The starting design is a 67-residue minibinder that lays its beta sheet across two helices of the bacterial enamine deaminase RidA.

Target sequence: MPHLSPAIKTGSLLFLSGQLAFDENGEIHGDIEAQTALILAHQFKVLAEYGLSPESVVKTGVWITERNNFQKFDGAFARAFGDHLPTRSTVVSELALKEALVEIDLVASFEALTR

Starting binder: GKKKPAAIIVRAERELTEEEKEELEKIIEKELKKLGVENVLFIFEKTEKGPSITFIDFNTGLIITIN

The predicted pose of the binder on its target:
Amino acid sequence: MPHLSPAIKTGSLLFLSGQLAFDENGEIHGDIEAQTALILAHQFKVLAEYGLSPESVVKTGVWITERNNFQKFDGAFARAFGDHLPTRSTVVSELALKEALVEIDLVASFEALTR
Amino acid sequence: GKKKPAAIIVRAERELTEEEKEELEKIIEKELKKLGVENVLFIFEKTEKGPSITFIDFNTGLIITIN
């Protein structure tokens, strides 16, 4: 087990560790859309355990391994969040595992958001 | 929105044609609409590990895979 917590609550915020698209066998498969969808599903399940939802997300950090994946990544990301538009940083970088195409972390709030 | 965002990952042991993808999308969307699920992201992948379908409910993070 890596030395990290899946999430830490401090004050009104919940900080979630970055995740890769590990399946139930601990393997990473699929193209950028599948990996994005799986990561967000896992992250949203962590939110649900704290009584939060995707609409609670205020900040996202995103690392993709290839510039050419940006449009497909962005499409899957948008579908997962629906009408909610969290803030986001997207950076191109290598990741720790060869099969990983994307890593995503989140920050969410227990307080109502204002815009 | 009021819709339940979801993803469906269809894995097949061969590349599906565009016509096959469209037919599967229509069939699956029709069944999911009965459950109130719309705005589905369809992802089609080729696999050597046998066919499967994964359903993801983004609101809850629920993941179900049928082999």
């Amino acid at each position: 087990m890596p030395h990290l917590s899946p999430a830490i609550k401090t004050g009104s915020l919940l900080f979630l560790s970055g995740q890769l698209a590990f399946d139930e066998n601990g393997e990473i498969h699929g193209d950028i859309e599948a990996q994005t969808a799986l990561i967000l599903a896992h992250q949203f399940k962590v939110l649900a355990e704290y009584g939060l939802s995707p609409e609670s997300v205020v900040k996202t950090g995103v690392w993709i391994t290839e510039r050419n994946n940006f449009q497909k990544f962005d499409g899957a990301f948008a579908r997962a969040f629906g009408d909610h538009l969290p803030t986001r940083s997207t950076v191109v970088s290598e990741l720790a595992l060869k099969e990983a195409l994307v890593e995503i972390d989140l920050v969410a709030s227990f307080e109502a958001l204002t815009r | 929105g009021k819709k339940k965002p979801a993803a469906i990952i269809v894995r097949a042991e061969r590349e599906l044609t565009e016509e096959e993808k469209e037919e599967l999308e229509k069939i699956i969307e029709k069944e999911l609409k009965k459950l109130g699920v719309e705005n589905v992201l369809f992802i089609f992948e080729k696999t050597e590990k046998g066919p499967s379908i994964t359903f993801i409910d983004f609101n809850t993070g629920l993941i179900i895979t049928i082999n």

Binder Ile9, Ile43, Ile56 and Ile63 cover target Ala34, Ala37 and Ala41, while binder Phe58 reaches target Phe44 and Ala80. The backbone of binder Val40 hydrogen-bonds to target Arg79, and binder Glu45 and Lys49 meet the target loop around Gly30. All the structures and binding effects here come from a prediction model, with nothing measured at the bench. Each variant is built on and compared with the current lead, the best design so far.

The first variant combines p.Asn39Asp and p.Leu62Glu. Asn39, on strand 2, only grazes target Arg79, and Leu62, on strand 4, has no lasting contact. Predicted affinity increases, making this the current lead. Asp39 brushes target Arg79 and Glu62 brushes target Lys45, so charge attraction may help, though neither edit can be credited alone.

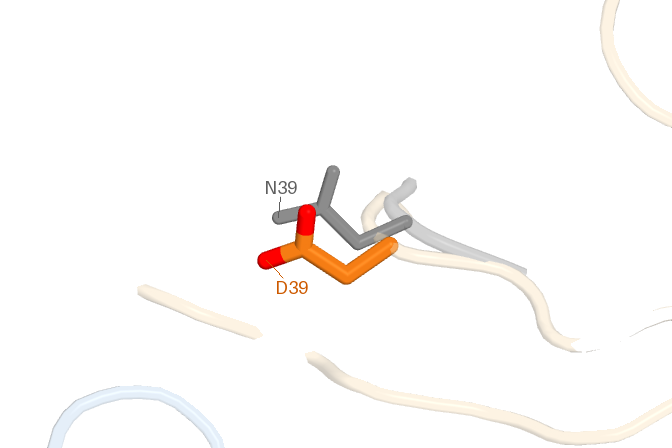
The p.Asn39Asp site, with the old side chain gray and the new one orange; target residues, blue in close-ups, are too distant to appear here. In every panel, a dashed line is a polar contact in that particular model; the discussion ignores those that don't recur across predictions.

Next come p.Asn59Ser in a loop and p.Gly61Asp on strand 4. Asn59 lightly touches target Pro54, and Gly61 skims target Ala41, Phe44 and Lys45. The variant ranks far worse, and the model cannot place it reliably. There may be no room for a charged side chain where glycine faces the helix, although losing Asn59 could also matter.

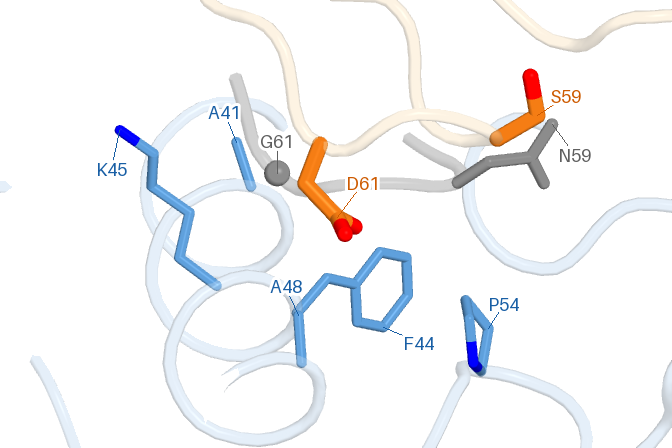
Edits p.Gly61Asp and p.Asn59Ser beside target Ala41, Phe44, Lys45 and Pro54.

The edit p.Ile43His changes a strand 2 residue that rests against target Glu33 and Ala34. Predicted affinity decreases sharply. No convincing bound arrangement emerges, suggesting that a polar ring fits poorly where a branched hydrocarbon meets the helix.

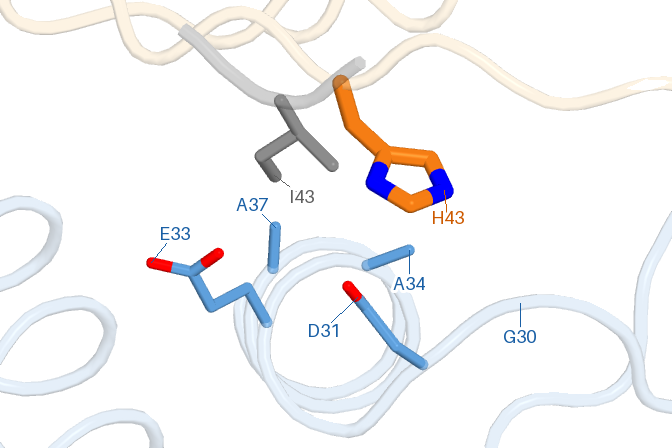
The p.Ile43His site with target Glu33, Ala34 and Ala37.

Another variant pairs p.Val40Ala with p.Ile43Val, shortening both the residue bonded to target Arg79 and the one against target Glu33 and Ala34. Its rank is essentially unchanged, so the current lead stays. Ala40 keeps the hydrogen bond, as expected for a backbone interaction, while Val43 retains only target Glu33. New polar contacts from binder Lys2, Asp39 and Lys49 may offset the lost packing.

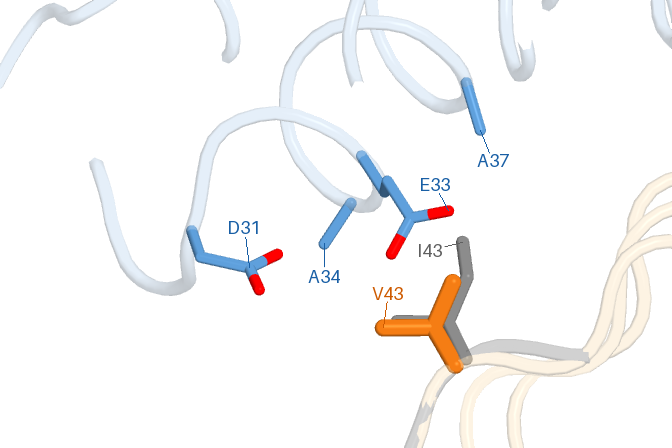
Edit p.Ile43Val near target Glu33, Ala34 and Ala37.

With p.Leu41Phe and p.Phe58Pro, two packing residues change. Leu41, on strand 2, lies against target Ala76 and Arg79, and the loop residue Phe58 against target Ala37, Phe44 and Ala80. This ranks worse. Phe41 keeps only target Arg79, Pro58 makes glancing contacts, and binder Val40 loses its hydrogen bond. These losses apparently outweigh new contacts from binder Lys4 to target Glu55, Phe81 and Gly82.

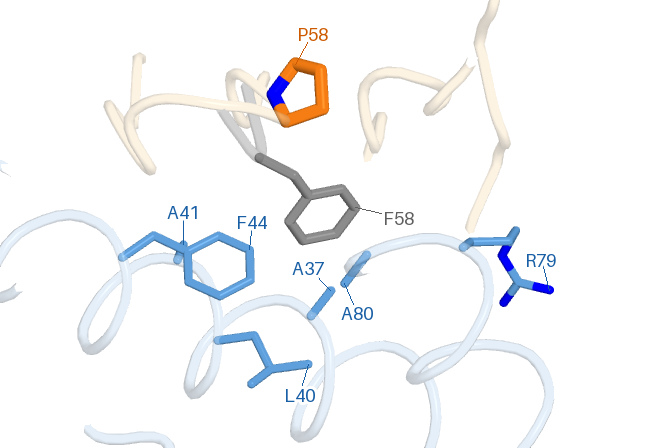
Edit p.Phe58Pro among target Ala37, Phe44 and Ala80.

On strand 2, p.Glu45Ala trims a side chain that lies over target Gly30 and hydrogen-bonds to the backbone of target Asp31. A large decrease in predicted affinity follows. The binder's placement becomes uncertain, which suggests that the glutamate anchors it to this loop.

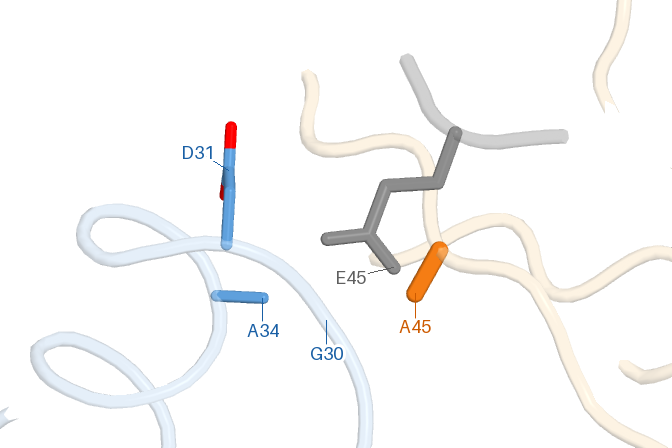
Edit p.Glu45Ala facing target Gly30, Asp31 and Ala34.

Now take p.Pro5Arg with p.Lys21Arg. Pro5, on strand 1, just reaches target Arg79 and Ala80, while Lys21, in the binder's helix, makes no consistent contact. The variant ranks far better, and both edits are carried forward. Arg5 forms a salt bridge with target Glu55, hydrogen-bonds to the backbone of target Ala80 and lies along target Phe81 and Gly82. Binder Lys2 also settles against that glutamate. Since Arg21 stays off the interface, the likelier contributor is Arg5, whose long side chain offers charge, hydrogen bond donors and packing surface together.

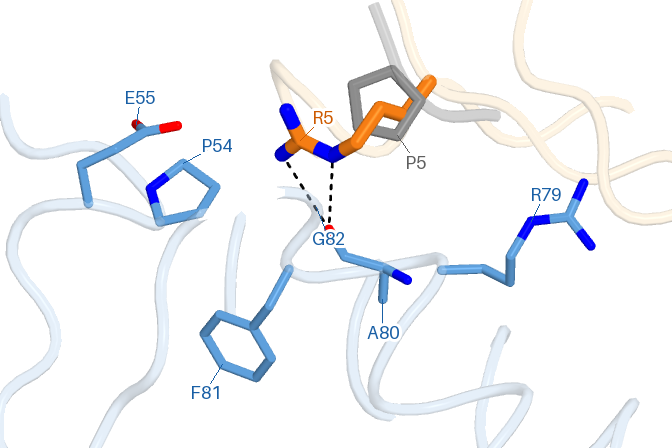
Edit p.Pro5Arg with target Glu55, Ala80, Phe81 and Gly82.

In the binder's helix, p.Glu22Lys reverses the charge of a residue with no stable target contact. Predicted affinity stays about level, and the edit is not kept. Binder Lys49 gains a hydrogen bond to target His29, but Lys22 itself finds no partner, probably explaining the indifference.

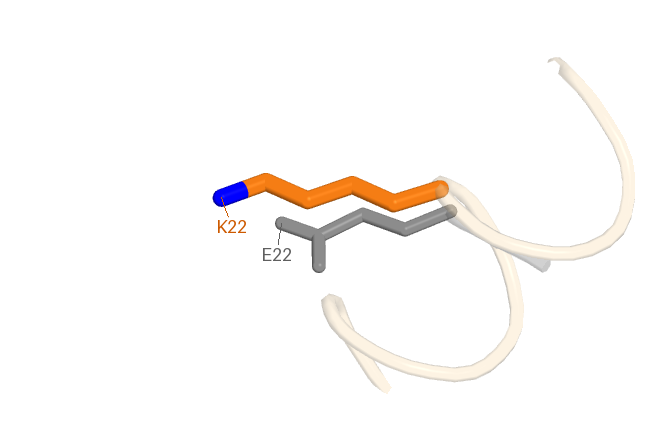
The p.Glu22Lys site, with no target residue near enough to draw.

The pair p.Arg5Tyr and p.Glu62Leu replaces the arginine bridging to target Glu55 and restores leucine at a position now lacking steady contact. Predicted affinity decreases. Tyr5 touches target Gly82 and hydrogen-bonds to target Asp83, but the salt bridge goes, as does binder Lys2's packing. Leu62 remains unengaged, so position 5 is the more plausible cause.

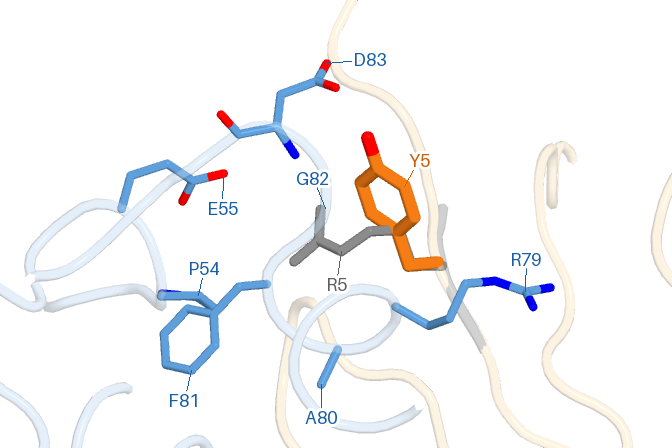
Edit p.Arg5Tyr near target Glu55, Gly82 and Asp83.

Next, p.Arg11Asn accompanies p.Phe58Leu. Arg11, on strand 1, skims target His29, Gly30 and Ala34, while Phe58 nestles among target Ala37, Phe44, Arg79 and Ala80. The result ranks worse. Asn11 has no lasting contact, Leu58 holds only target Ala80, and binder Ile63 slips off target Leu38. Leucine may be too small to span the patch, though the two effects cannot be separated.

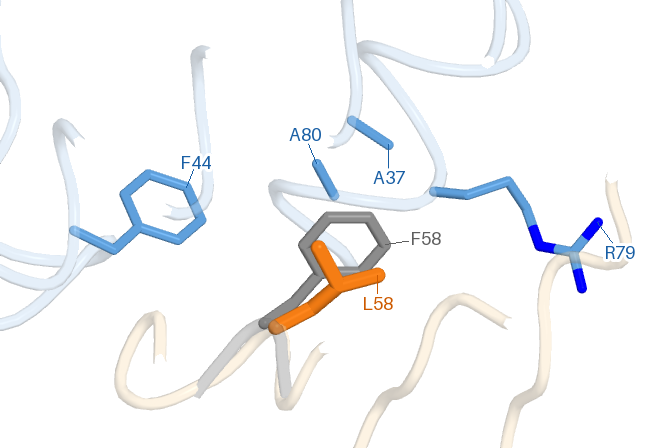
Edit p.Phe58Leu against target Ala37, Phe44, Arg79 and Ala80.

Two tyrosines enter with p.Asp39Tyr and p.Phe58Tyr. In the current lead, Asp39 forms a salt bridge with target Arg79, and Phe58 fills the patch around target Phe44. Predicted affinity decreases greatly. Tyr39 loses the bridge, Tyr58 keeps the patch except for target Arg79, and binder Lys2 and Lys49 lose packing. The missing charge pair is a reasonable suspect, but the added hydroxyl at position 58 could also cost something.

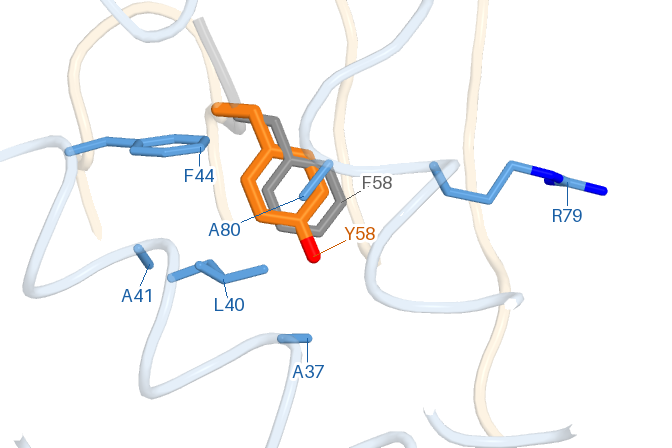
Edit p.Phe58Tyr beside target Ala37, Phe44, Arg79 and Ala80.

In the N-terminal loop, p.Lys2Pro replaces a lysine that both leans on target Glu55 and pairs with its charge. This ranks better and becomes the current lead. Pro2 keeps the packing without the salt bridge, so the contacts do not explain the gain. Proline might help by stiffening the terminus.

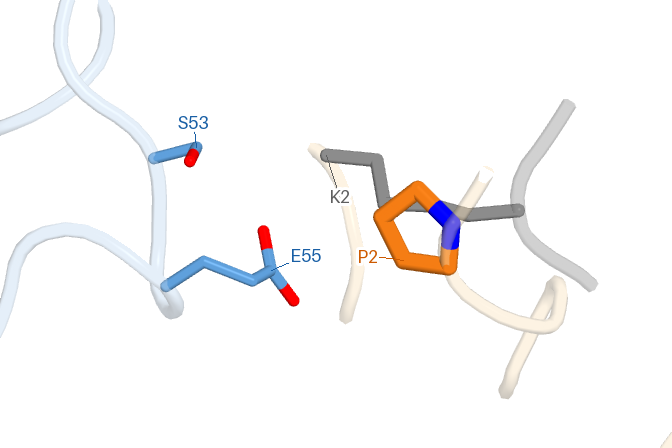
Edit p.Lys2Pro next to target Ser53 and Glu55.

The edit p.Glu45Ile puts a hydrocarbon where glutamate meets target Gly30 and the backbone of target Asp31. Predicted affinity decreases. Ile45 only brushes target Gly30 and Ala34, and binder Ile63 loses target Leu38. Like alanine, isoleucine has no side-chain hydrogen bond acceptor, though its bulk may soften the loss.

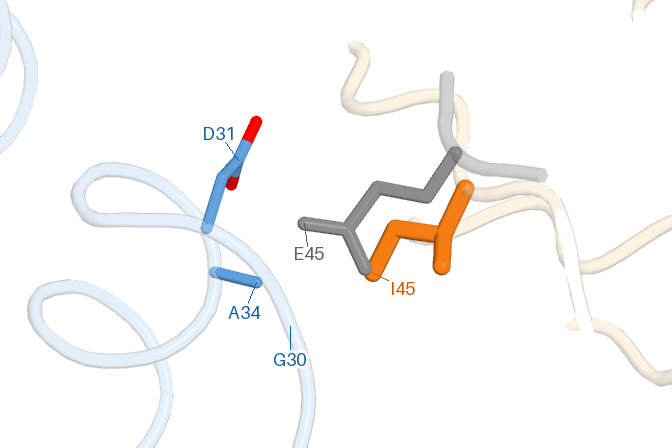
Edit p.Glu45Ile with target Gly30, Asp31 and Ala34.

Two loop residues change in p.Lys49Ala and p.Phe58Ile. Lys49 rests on target His29, and Phe58 on target Ala37, Phe44, Arg79 and Ala80. The variant ranks far worse, with no dependable docking. Disturbing two separate contact sites at once may be more than the interface tolerates.

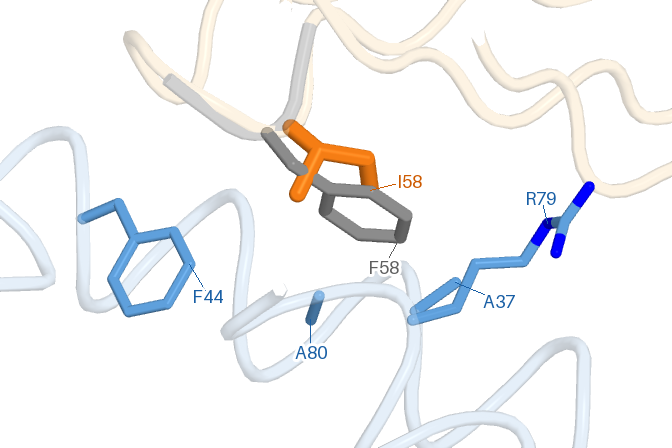
Edit p.Phe58Ile among target Ala37, Phe44, Arg79 and Ala80.

Back on strand 2, p.Ile43Tyr enlarges the residue touching target Glu33 and Ala34. Predicted affinity decreases steeply. Tyr43 holds only target Glu33, although binder Arg5 gains packing against target Ala80. Valine loses the same contact without an evident penalty, so ring bulk, shared with histidine, seems the better explanation.

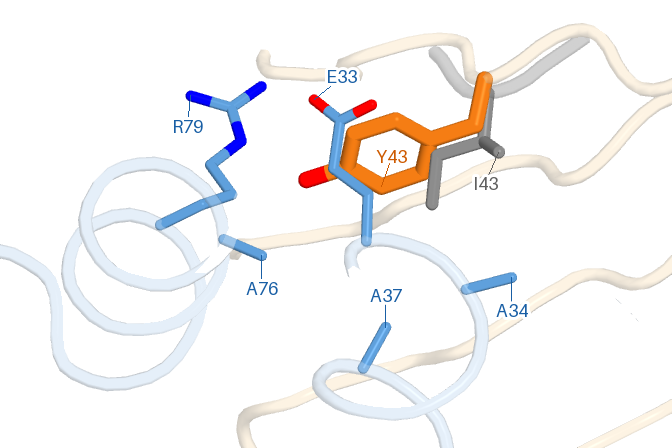
Edit p.Ile43Tyr with target Glu33, Ala34, Ala76 and Arg79.

Together, p.Arg5Tyr and p.Asp39Glu alter the salt-bridge partners of target Glu55 and Arg79, respectively. The combination ranks far worse. Tyr5 again meets target Gly82 and Asp83, Glu39 only grazes target Arg79, and binder Pro2 loses its contact. Losing both bridges probably accounts for this, and keeping the negative charge at position 39 does not preserve the pairing here.

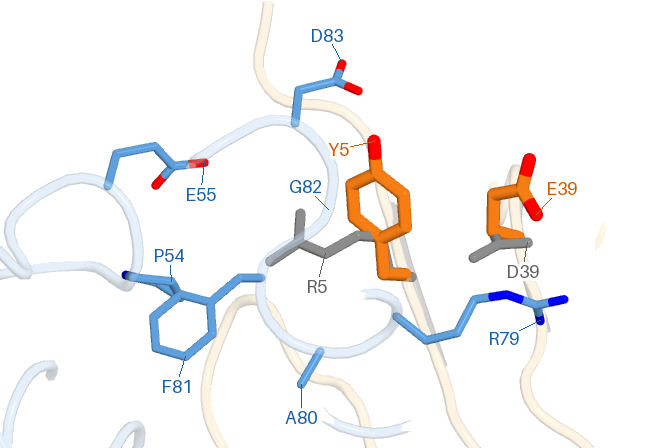
Edits p.Arg5Tyr and p.Asp39Glu near target Glu55, Arg79, Gly82 and Asp83.

The edits p.Pro2Tyr and p.Arg5Thr change both residues that engage target Glu55. Predicted affinity decreases markedly. Tyr2 still lies against that glutamate, but Thr5 offers only a hydrogen bond to the backbone of target Arg79. Short, neutral threonine probably cannot replace arginine's network, and removing proline may add to the cost.

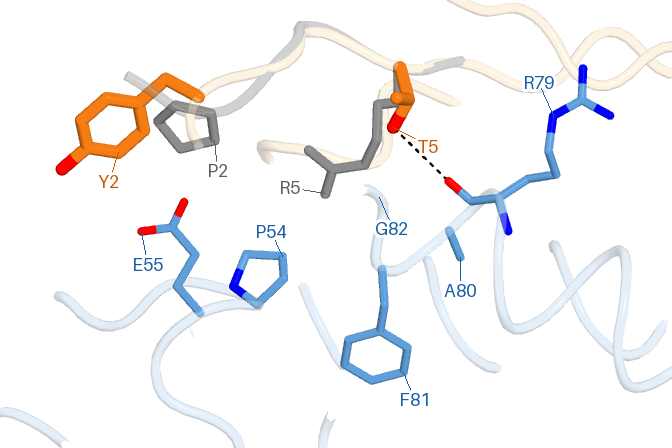
Edits p.Arg5Thr and p.Pro2Tyr with target Glu55, Arg79 and Ala80.

The best design overall carries p.Lys2Pro, p.Pro5Arg, p.Lys21Arg, p.Asn39Asp and p.Leu62Glu. It ranks far better than the start, and its interface is confidently predicted.

Its sequence: GPKKRAAIIVRAERELTEEEREELEKIIEKELKKLGVEDVLFIFEKTEKGPSITFIDFNTGEIITIN

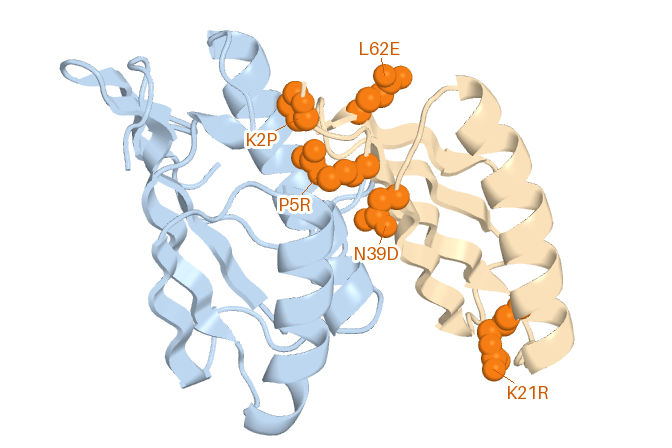
The whole final complex, with the target pale blue, the binder pale orange and side chains that differ from the start as orange spheres.

For this target, the predictions favor a hydrophobic center with polar anchors around it. Binder positions 9, 41, 43, 56 and 63 present aliphatic side chains to the alanine-rich helices, and position 43 appears to tolerate valine but not rings. Phenylalanine looks best at 58, although every replacement comes with a second edit.

Around that center, the models prefer binder Arg5 reaching target Glu55 and the backbone of target Ala80, with binder Pro2 alongside. They also favor binder Asp39 paired with target Arg79, and binder Glu45 bonded to the backbone of target Asp31. They argue against removing these anchors, shrinking residue 58 and, more tentatively, crowding binder Gly61.